Researcher: The target is a HicB-like antitoxin domain-containing protein from Eubacteriales: MKFIYPAVFSKTDDGSYQGYFPDLECCYAKGDTLEDAVDDANEAAYNWISLELSEEDCSLPSVSDISDMNLKEGDIVRNISVNIRFYEGWDE

The starting binder is an antibody Fv: VH: QVQLVQSGAEVKKPGASVKVSCKASGYTSPNYHDNWVRQAPRQGLEWMGMIRGKDGSTRYAQKFKDRVTMTRDTSTSTVYMELSSLRSEDTAVYYCARLEWGPETTVRSYWGQGTLVTVSS VL: DIVMTQTPLSLSVTPGQPASISCRSSESVPLDRYINQLYWYLHKPGQPPQLLIYLASNRASGVPDRFSGSGSGTDFTLKISRVEAEDVGVYYCMQMLKTPYTFGGGTKVEIK

The two are predicted to dock like this:
């Protein structure tokens, strides 16, 4: 299954990047470059969503519109696409 | 910058229900969830459940799942926790607690003043 | 459910001396890259709980730098470098990795 959530990236004082997900509680990313931070965000979101889907009463959050985000000048928004594969016939 | 104000103390009989309100005021980020936590006399803190601010989805502790309902009214910025089939061991202070997350790994915590619910015959 | 075990149950500390509180989880809490969902709260008499440390090691706004959090996996520690009279209360760790979210049993800190 494919899941898409926006992440917001900003440049830090040391020139690296950090990211967070408005919709994924306390899901953070970082990297020396924007590309590294985006790659880290993909891994962070994969793990976050996998943990949520393991809950008995799982309920993935709704996806924010850009108008719902508190963006600052220089913030960069990227849609993070996560593919989670449910292995059919796992127990067989 | 966010204040959570809860409804007043209540005295209930066993078998009744109680509904505690928690009204948020001040600037509100869209990135939060509200928890309900209680403390019985001489006991520790106990998490009961949470409601997401964005979509109103809920998650309950299994212990309370059959007796608790958490709801919200976005027009009044108020969340509610209703606990039914009350027992004497439900006597506790009930807190609403908002956890808010944002950029730069920034997490903020806001707590209501607490609501004493006394269950006695 | 993830069980959070705190030690000691109480501490009696001379003002100006350090204090250390341990919290052990029954399951591993994920490390740095995936944000440790481990929180420390202080519950002072007559007040609601207040957040001290979030995500294992970050001080909340307004929390003095004499408080520090550390740890990973199943073992976490809150340290107070110099205990002051205002630090009296019950300290709780809390995990927010898996529901139900759970608190430790609490550690009461008193002044000798």
């Amino acid at each position: 299954m494919k899941f898409i959530y926006p992440a917001v990236f900003s440049k830090t004082d040391d020139g690296s990047y950090q990211g967070y997900f408005p919709d994924l509680e306390c899901c953070y990313a970082k990297g020396d470059t924007l590309e590294d931070a985006v790659d880290d965000a993909n891994e962070a979101a994969y793990n976050w969503i996998s943990l949520e889907l393991s809950e008995e009463d799982c309920s993935l959050p709704s996806v924010s519109d850009i108008s719902d985000m508190n963006l600052k000048e220089g913030d960069i928004v990227r849609n993070i696409s996560v593919n989670i594969r449910f292995y059919e016939g796992w127990d067989e | 910058q966010v204040q959570l104000v809860q409804s007043g103390a209540e005295v209930k009989k066993p078998g009744a229900s109680v509904k505690v309100s928690c009204k948020a005021s001040g600037y509100t980020s869209p990135n939060y969830h509200d928890n309900w936590v209680r403390q019985a006399p001489r006991q520790g803190l106990e998490w009961m459940g949470m409601i997401r601010g964005k979509d109103g989805s809920t998650r309950y502790a299994q212990k309370f799942k059959d007796r608790v309902t958490m709801t919200r009214d976005t027009s009044t910025s108020t969340v509610y926790m209703e606990l039914s089939s009350l027992r004497s061991e439900d006597t506790a202070v009930y807190y609403c607690a908002r956890l808010e997350w944002g950029p730069e790994t920034t997490v903020r915590s806001y707590w209501g003043q607490g609501t004493l619910v006394t269950v006695s015959s | 459910d993830i069980v959070m075990t705190q030690t000691p149950l109480s501490l009696s500390v001379t003002p100006g001396q350090p204090a250390s509180i341990s919290c052990r989880s029954s399951e591993s809490v994920p490390l740095d890259r995936y944000i440790n969902q481990l929180y420390w709260y202080l519950h002072k008499p007559g007040q609601p709980p207040q957040l001290l440390i979030y995500l294992a090691s970050n001080r909340a706004s307004g929390v003095p730098d004499r408080f520090s959090g550390s740890g990973s996996g199943t073992d976490f520690t809150l340290k107070i470098s110099r205990v002051e009279a205002e630090d009296v209360g019950v300290y709780y760790c809390m995990q927010m990795l898996k529901t139900p979210y759970t608190f430790g049993g609490g550690t009461k800190v008193e002044i000798k």

Where does it sit?

Modeller: Its heavy-chain CDR3 loop lies against target residues Y20 to Y28, while arginines elsewhere pair with the acidic D40 and E52. H: and L: mark the antibody's heavy and light chains, each numbered sequentially; unprefixed residues are the target's. All structures and outcomes here are computed predictions, with no binding measured.

Researcher: Will the target be bound less tightly after R to N at position H:59, L to I at H:99 and L to V at L:55?

Modeller: Yes, far less tightly, by prediction. Originally H:R59 pairs with E52, L:L55 rests against Y28 and H:L99 has no stable contact. The candidate cannot be placed reliably, so no single swap takes the blame. The start remains our baseline.

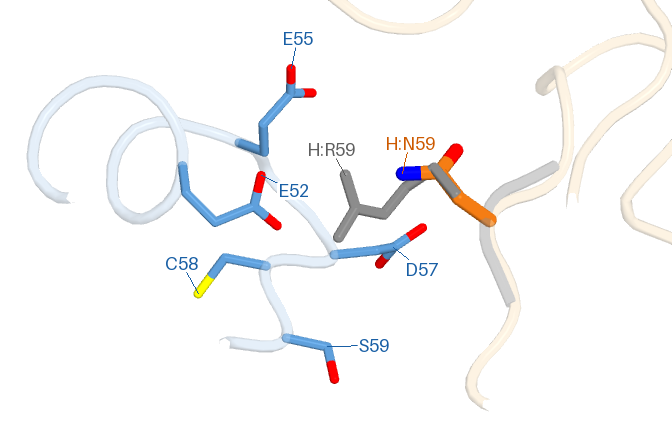
R to N at H:59, overlaid on the earlier pose near E52 and E55, with the old side chain gray, the new orange and target residues blue. Throughout, dashed lines are the polar contacts of just the one model drawn; only those that persist from model to model count as bonds in the text.

Researcher: Would one anticipate weaker binding with D to S at position L:32?

Modeller: No, one would anticipate better binding, and this becomes the baseline. The aspartate has no steady partner, whereas serine hydrogen-bonds to D40 and nestles against E43 and A44. Removing negative charge beside an acidic helix probably helps, although L:R33 loses its salt bridge to D40.

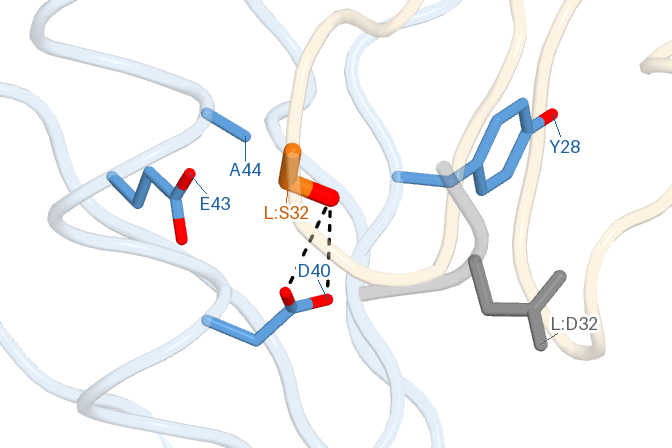
D to S at L:32 near D40, E43 and A44, with the old binder overlaid on the new pose.

Researcher: With L to V at H:99, T to M at H:105 and V to F at H:107, does the candidate hold on as well?

Modeller: Yes, about as well in the prediction, so the baseline stays. Methionine trades a Q18 hydrogen bond for packing against Q18 and K30. Valine withdraws from C26, while phenylalanine meets C26 instead of Y28.

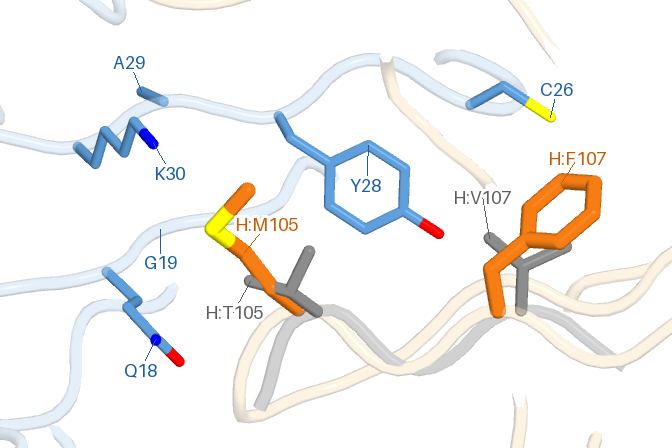
T to M at H:105 and V to F at H:107, with Q18, C26, Y28 and K30.

Researcher: Is L to K at position L:55 a gain-of-affinity swap?

Modeller: No, it reduces predicted affinity and is dropped. Lysine still lies against Y28, but heavy-chain contacts with E25 and C26 are lost. An uncharged side chain may suit that aromatic surface better.

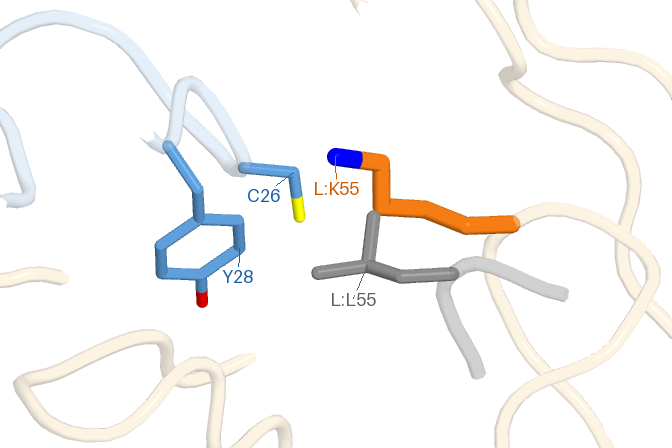
L to K at L:55, with C26 and Y28.

Researcher: True or false: W to Y at H:101, L to N at L:31 and L to K at L:55 together strengthen binding.

Modeller: False; modelled binding gets far weaker, with no dependable pose. In the baseline, H:W101 hydrogen-bonds to the backbone of F21 and P22, and L:L31 fits against C27, A44, N47 and W48. Disturbing both hydrophobic contacts probably compounds the lysine's cost.

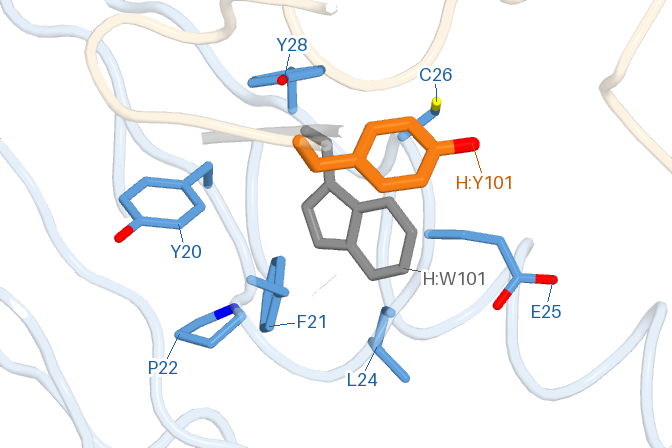
W to Y at H:101, overlaid on the earlier pose near F21, P22 and Y28.

Researcher: Will the target be bound less tightly after R to N at H:52, P to N at H:103 and Y to H at L:34?

Modeller: No, about equally tightly, as computed, so nothing is kept. Histidine preserves tyrosine's packing against K30 and D40. The asparagines give up H:R52's salt bridges to E25 and E52 and H:P103's contact with Y20. The contacts don't explain why that costs so little.

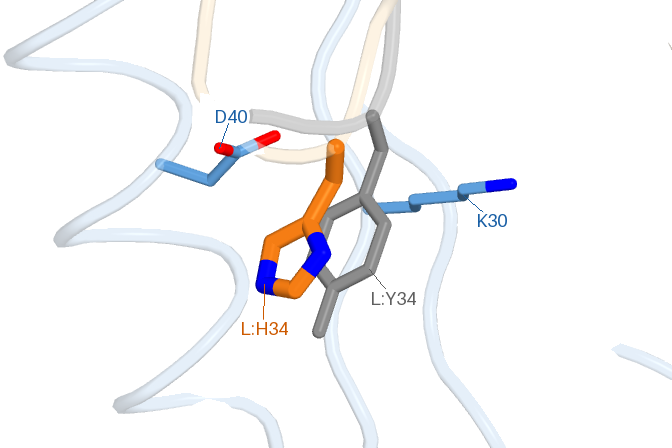
Y to H at L:34, with K30 and D40.

Researcher: Would one anticipate poorer binding with Q to M at position L:37?

Modeller: No, comparable binding is anticipated, and glutamine stays. Its hydrogen bond to the C26 backbone gives way to methionine packing on the same residue, apparently an even trade.

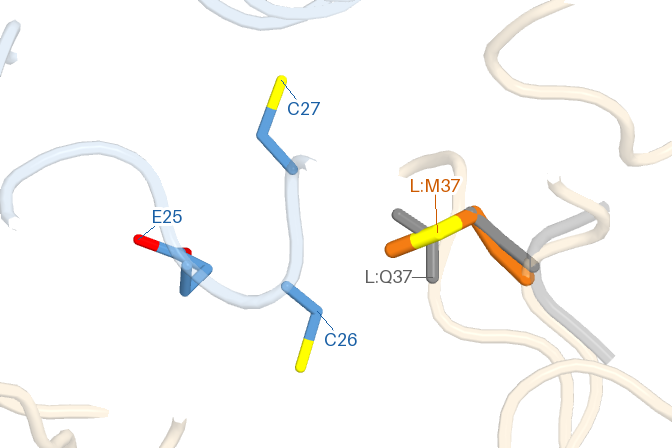
Q to M at L:37, with E25, C26 and C27.

Researcher: After W to K at position H:101, does the antibody still hold on as well?

Modeller: No, it is predicted to hold on far less well, and its placement becomes uncertain. Tryptophan spreads across P22, L24, E25, C26 and Y28. A thin, charged lysine presumably cannot replace that broad ring.

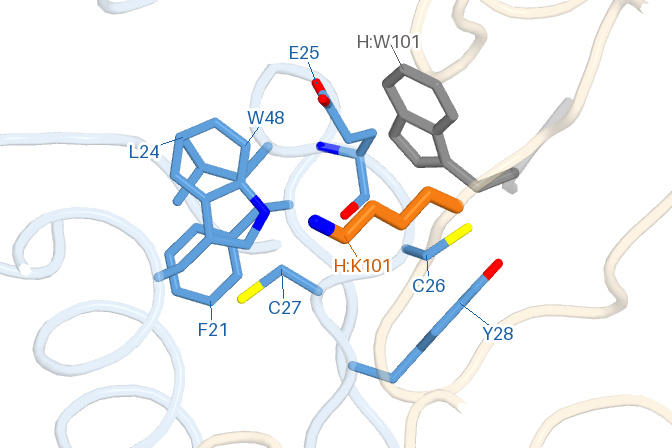
W to K at H:101, overlaid on the earlier pose near L24, E25 and Y28.

Researcher: Do S to M at H:57, W to M at H:101 and T to A at L:99 bring a gain in affinity?

Modeller: No, computed affinity falls. The pose shifts, and H:M101 retains only packing against C26 and Y28. Position H:57 stays peripheral, while L:A99 bonds to E55 through its backbone in place of threonine's hydroxyl. Losing tryptophan is the likeliest cause, though it isn't isolated here.

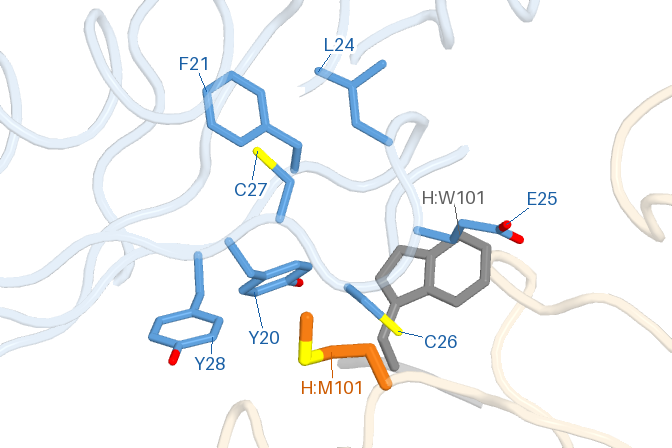
W to M at H:101, with F21, C26 and Y28.

Researcher: True or false: R to S at position L:33 strengthens binding.

Modeller: False; expected binding is essentially unchanged, so arginine stays. Both side chains merely graze D40 and E43, suggesting that this charge contributes little in the baseline.

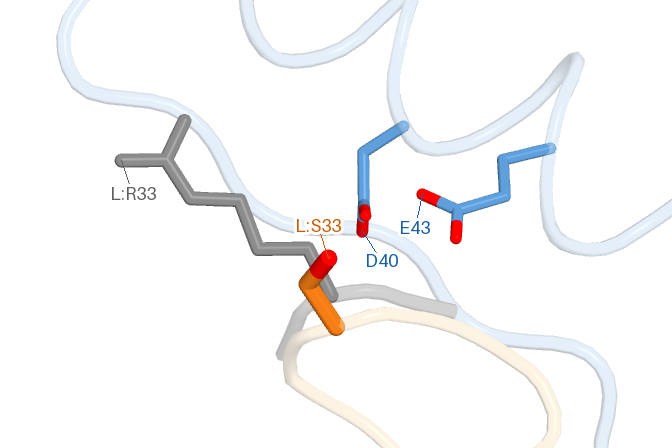
R to S at L:33, with D40 and E43.

Researcher: Will the target be bound less tightly after H to S at position H:33?

Modeller: No, more tightly, by prediction, making this the baseline. Histidine only leans against E25, whereas serine hydrogen-bonds to it. H:L99 also reaches E25, while H:M50 and H:R52 let go of it. A small hydroxyl seems to fit this carboxylate better.

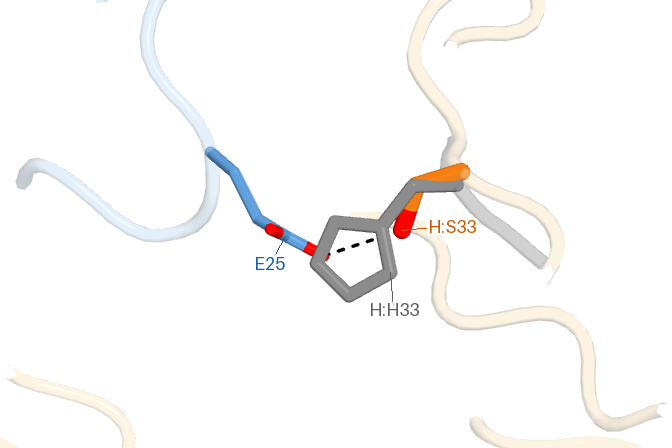
H to S at H:33, with E25.

Researcher: Would one anticipate weaker binding from T to M at position H:105 alone?

Modeller: No, similar binding is anticipated, and the baseline stands. Both residues touch Y28, and methionine's longer reach across Q18 and K30 plausibly offsets the lost Q18 hydrogen bond.

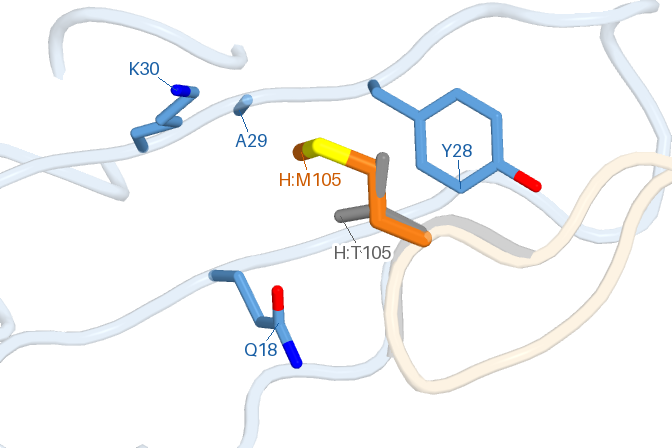
T to M at H:105, with Q18, Y28 and K30.

Researcher: With P to R at H:30, R to Y at L:33 and Y to R at L:34, does the candidate hold on as well?

Modeller: No, its modelled hold is weaker. H:R30 loses proline's contact with N70, although L:Y33 makes a backbone hydrogen bond to E43 and L:R34 adds G31 to the K30 and D40 contacts. Losing proline may matter, but the contacts don't settle it.

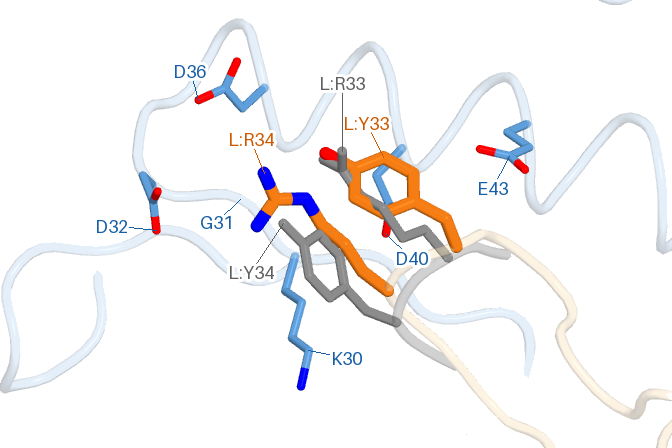
Y to R at L:34 and R to Y at L:33, with K30, G31, D40 and E43.

Researcher: Is there an affinity gain from L to V at H:99, G to L at H:102 and E to L at H:104?

Modeller: No, predicted affinity is about the same, so none is kept. Valine only brushes E25 and C26, where leucine packs. H:L102 retains the backbone bond to Y28, which needs no particular side chain, and H:L104 exchanges a K72 salt bridge for contact with S10.

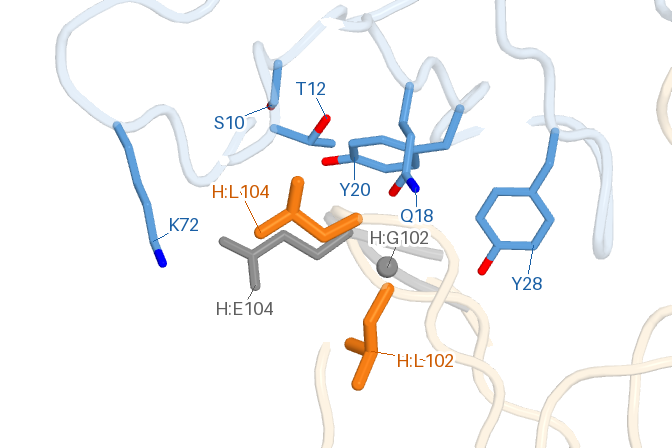
E to L at H:104 and G to L at H:102, with S10, Y28 and K72.

Researcher: True or false: T to M at H:105, P to R at L:30 and Y to R at L:34 together strengthen binding.

Modeller: True, computed binding improves, and all three enter the baseline. L:R34 keeps tyrosine's packing partners, adding a salt bridge to D32 and a backbone hydrogen bond to D40. L:R30 skims E43, where proline has no steady contact, and H:M105 again spans Q18, Y28 and K30. Positive charge plausibly suits this acidic patch. Still, methionine alone is neutral and L:R34 also appears in a losing candidate, so credit belongs to the combination.

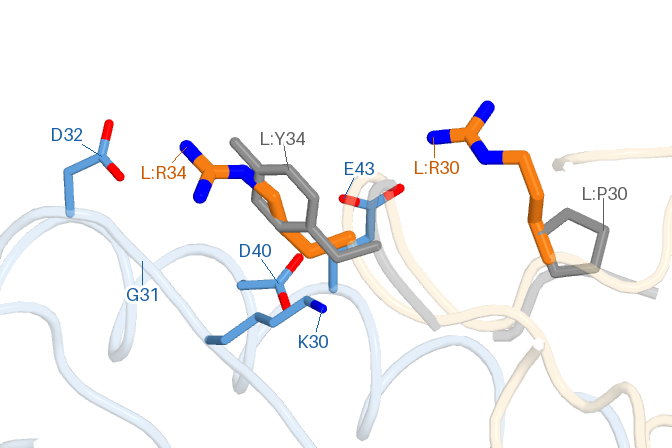
Y to R at L:34 and P to R at L:30, with D32, D40 and E43.

Researcher: Will the target be bound less tightly after V to F at position H:107?

Modeller: No, about equally tightly, as modelled, so valine stays. Contact moves from Y28 to C26. The larger ring's packing may compensate for lost hydrogen bonds from H:G102 to Y28 and L:Y101 to E25.

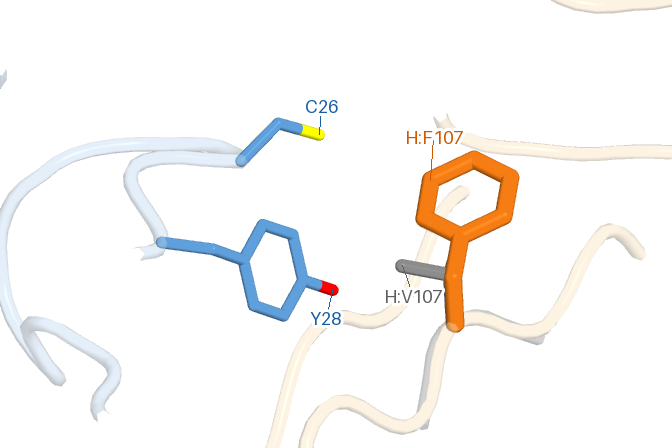
V to F at H:107, with C26 and Y28.

Researcher: Which design is best overall?

Modeller: The one carrying H:S33, H:M105, L:R30, L:S32 and L:R34. Its interface is confidently modelled, and it is predicted to bind far better than the start: VH: QVQLVQSGAEVKKPGASVKVSCKASGYTSPNYSDNWVRQAPRQGLEWMGMIRGKDGSTRYAQKFKDRVTMTRDTSTSTVYMELSSLRSEDTAVYYCARLEWGPEMTVRSYWGQGTLVTVSS VL: DIVMTQTPLSLSVTPGQPASISCRSSESVRLSRRINQLYWYLHKPGQPPQLLIYLASNRASGVPDRFSGSGSGTDFTLKISRVEAEDVGVYYCMQMLKTPYTFGGGTKVEIK

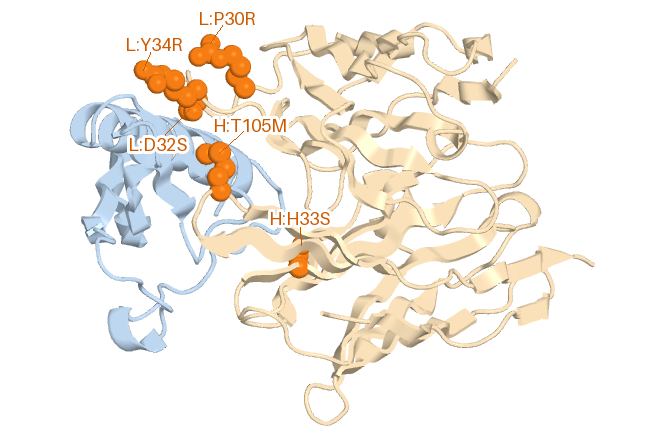
The final complex, with the target pale blue, the binder pale orange and side chains differing from the start as orange spheres.

Researcher: What does this target want from a binder?

Modeller: The predictions favor a hydrophobic centre: tryptophan at H:101 against the stretch from F21 to Y28, leucine at L:55 against Y28 and, less certainly, leucine at L:31 beside W48. Around it they favor small hydrogen-bond donors facing acids, with serine at H:33 for E25 and at L:32 for D40. Arginines at L:30 and L:34 are favored in combination with H:M105, and H:R59 pairs with E52 and E55, though its own contribution is not isolated. Positions L:33, L:37, H:105 and H:107 allow some variation. The predictions argue against replacing H:W101, putting lysine at L:55, or leaving aspartate at L:32 beside the acidic helix.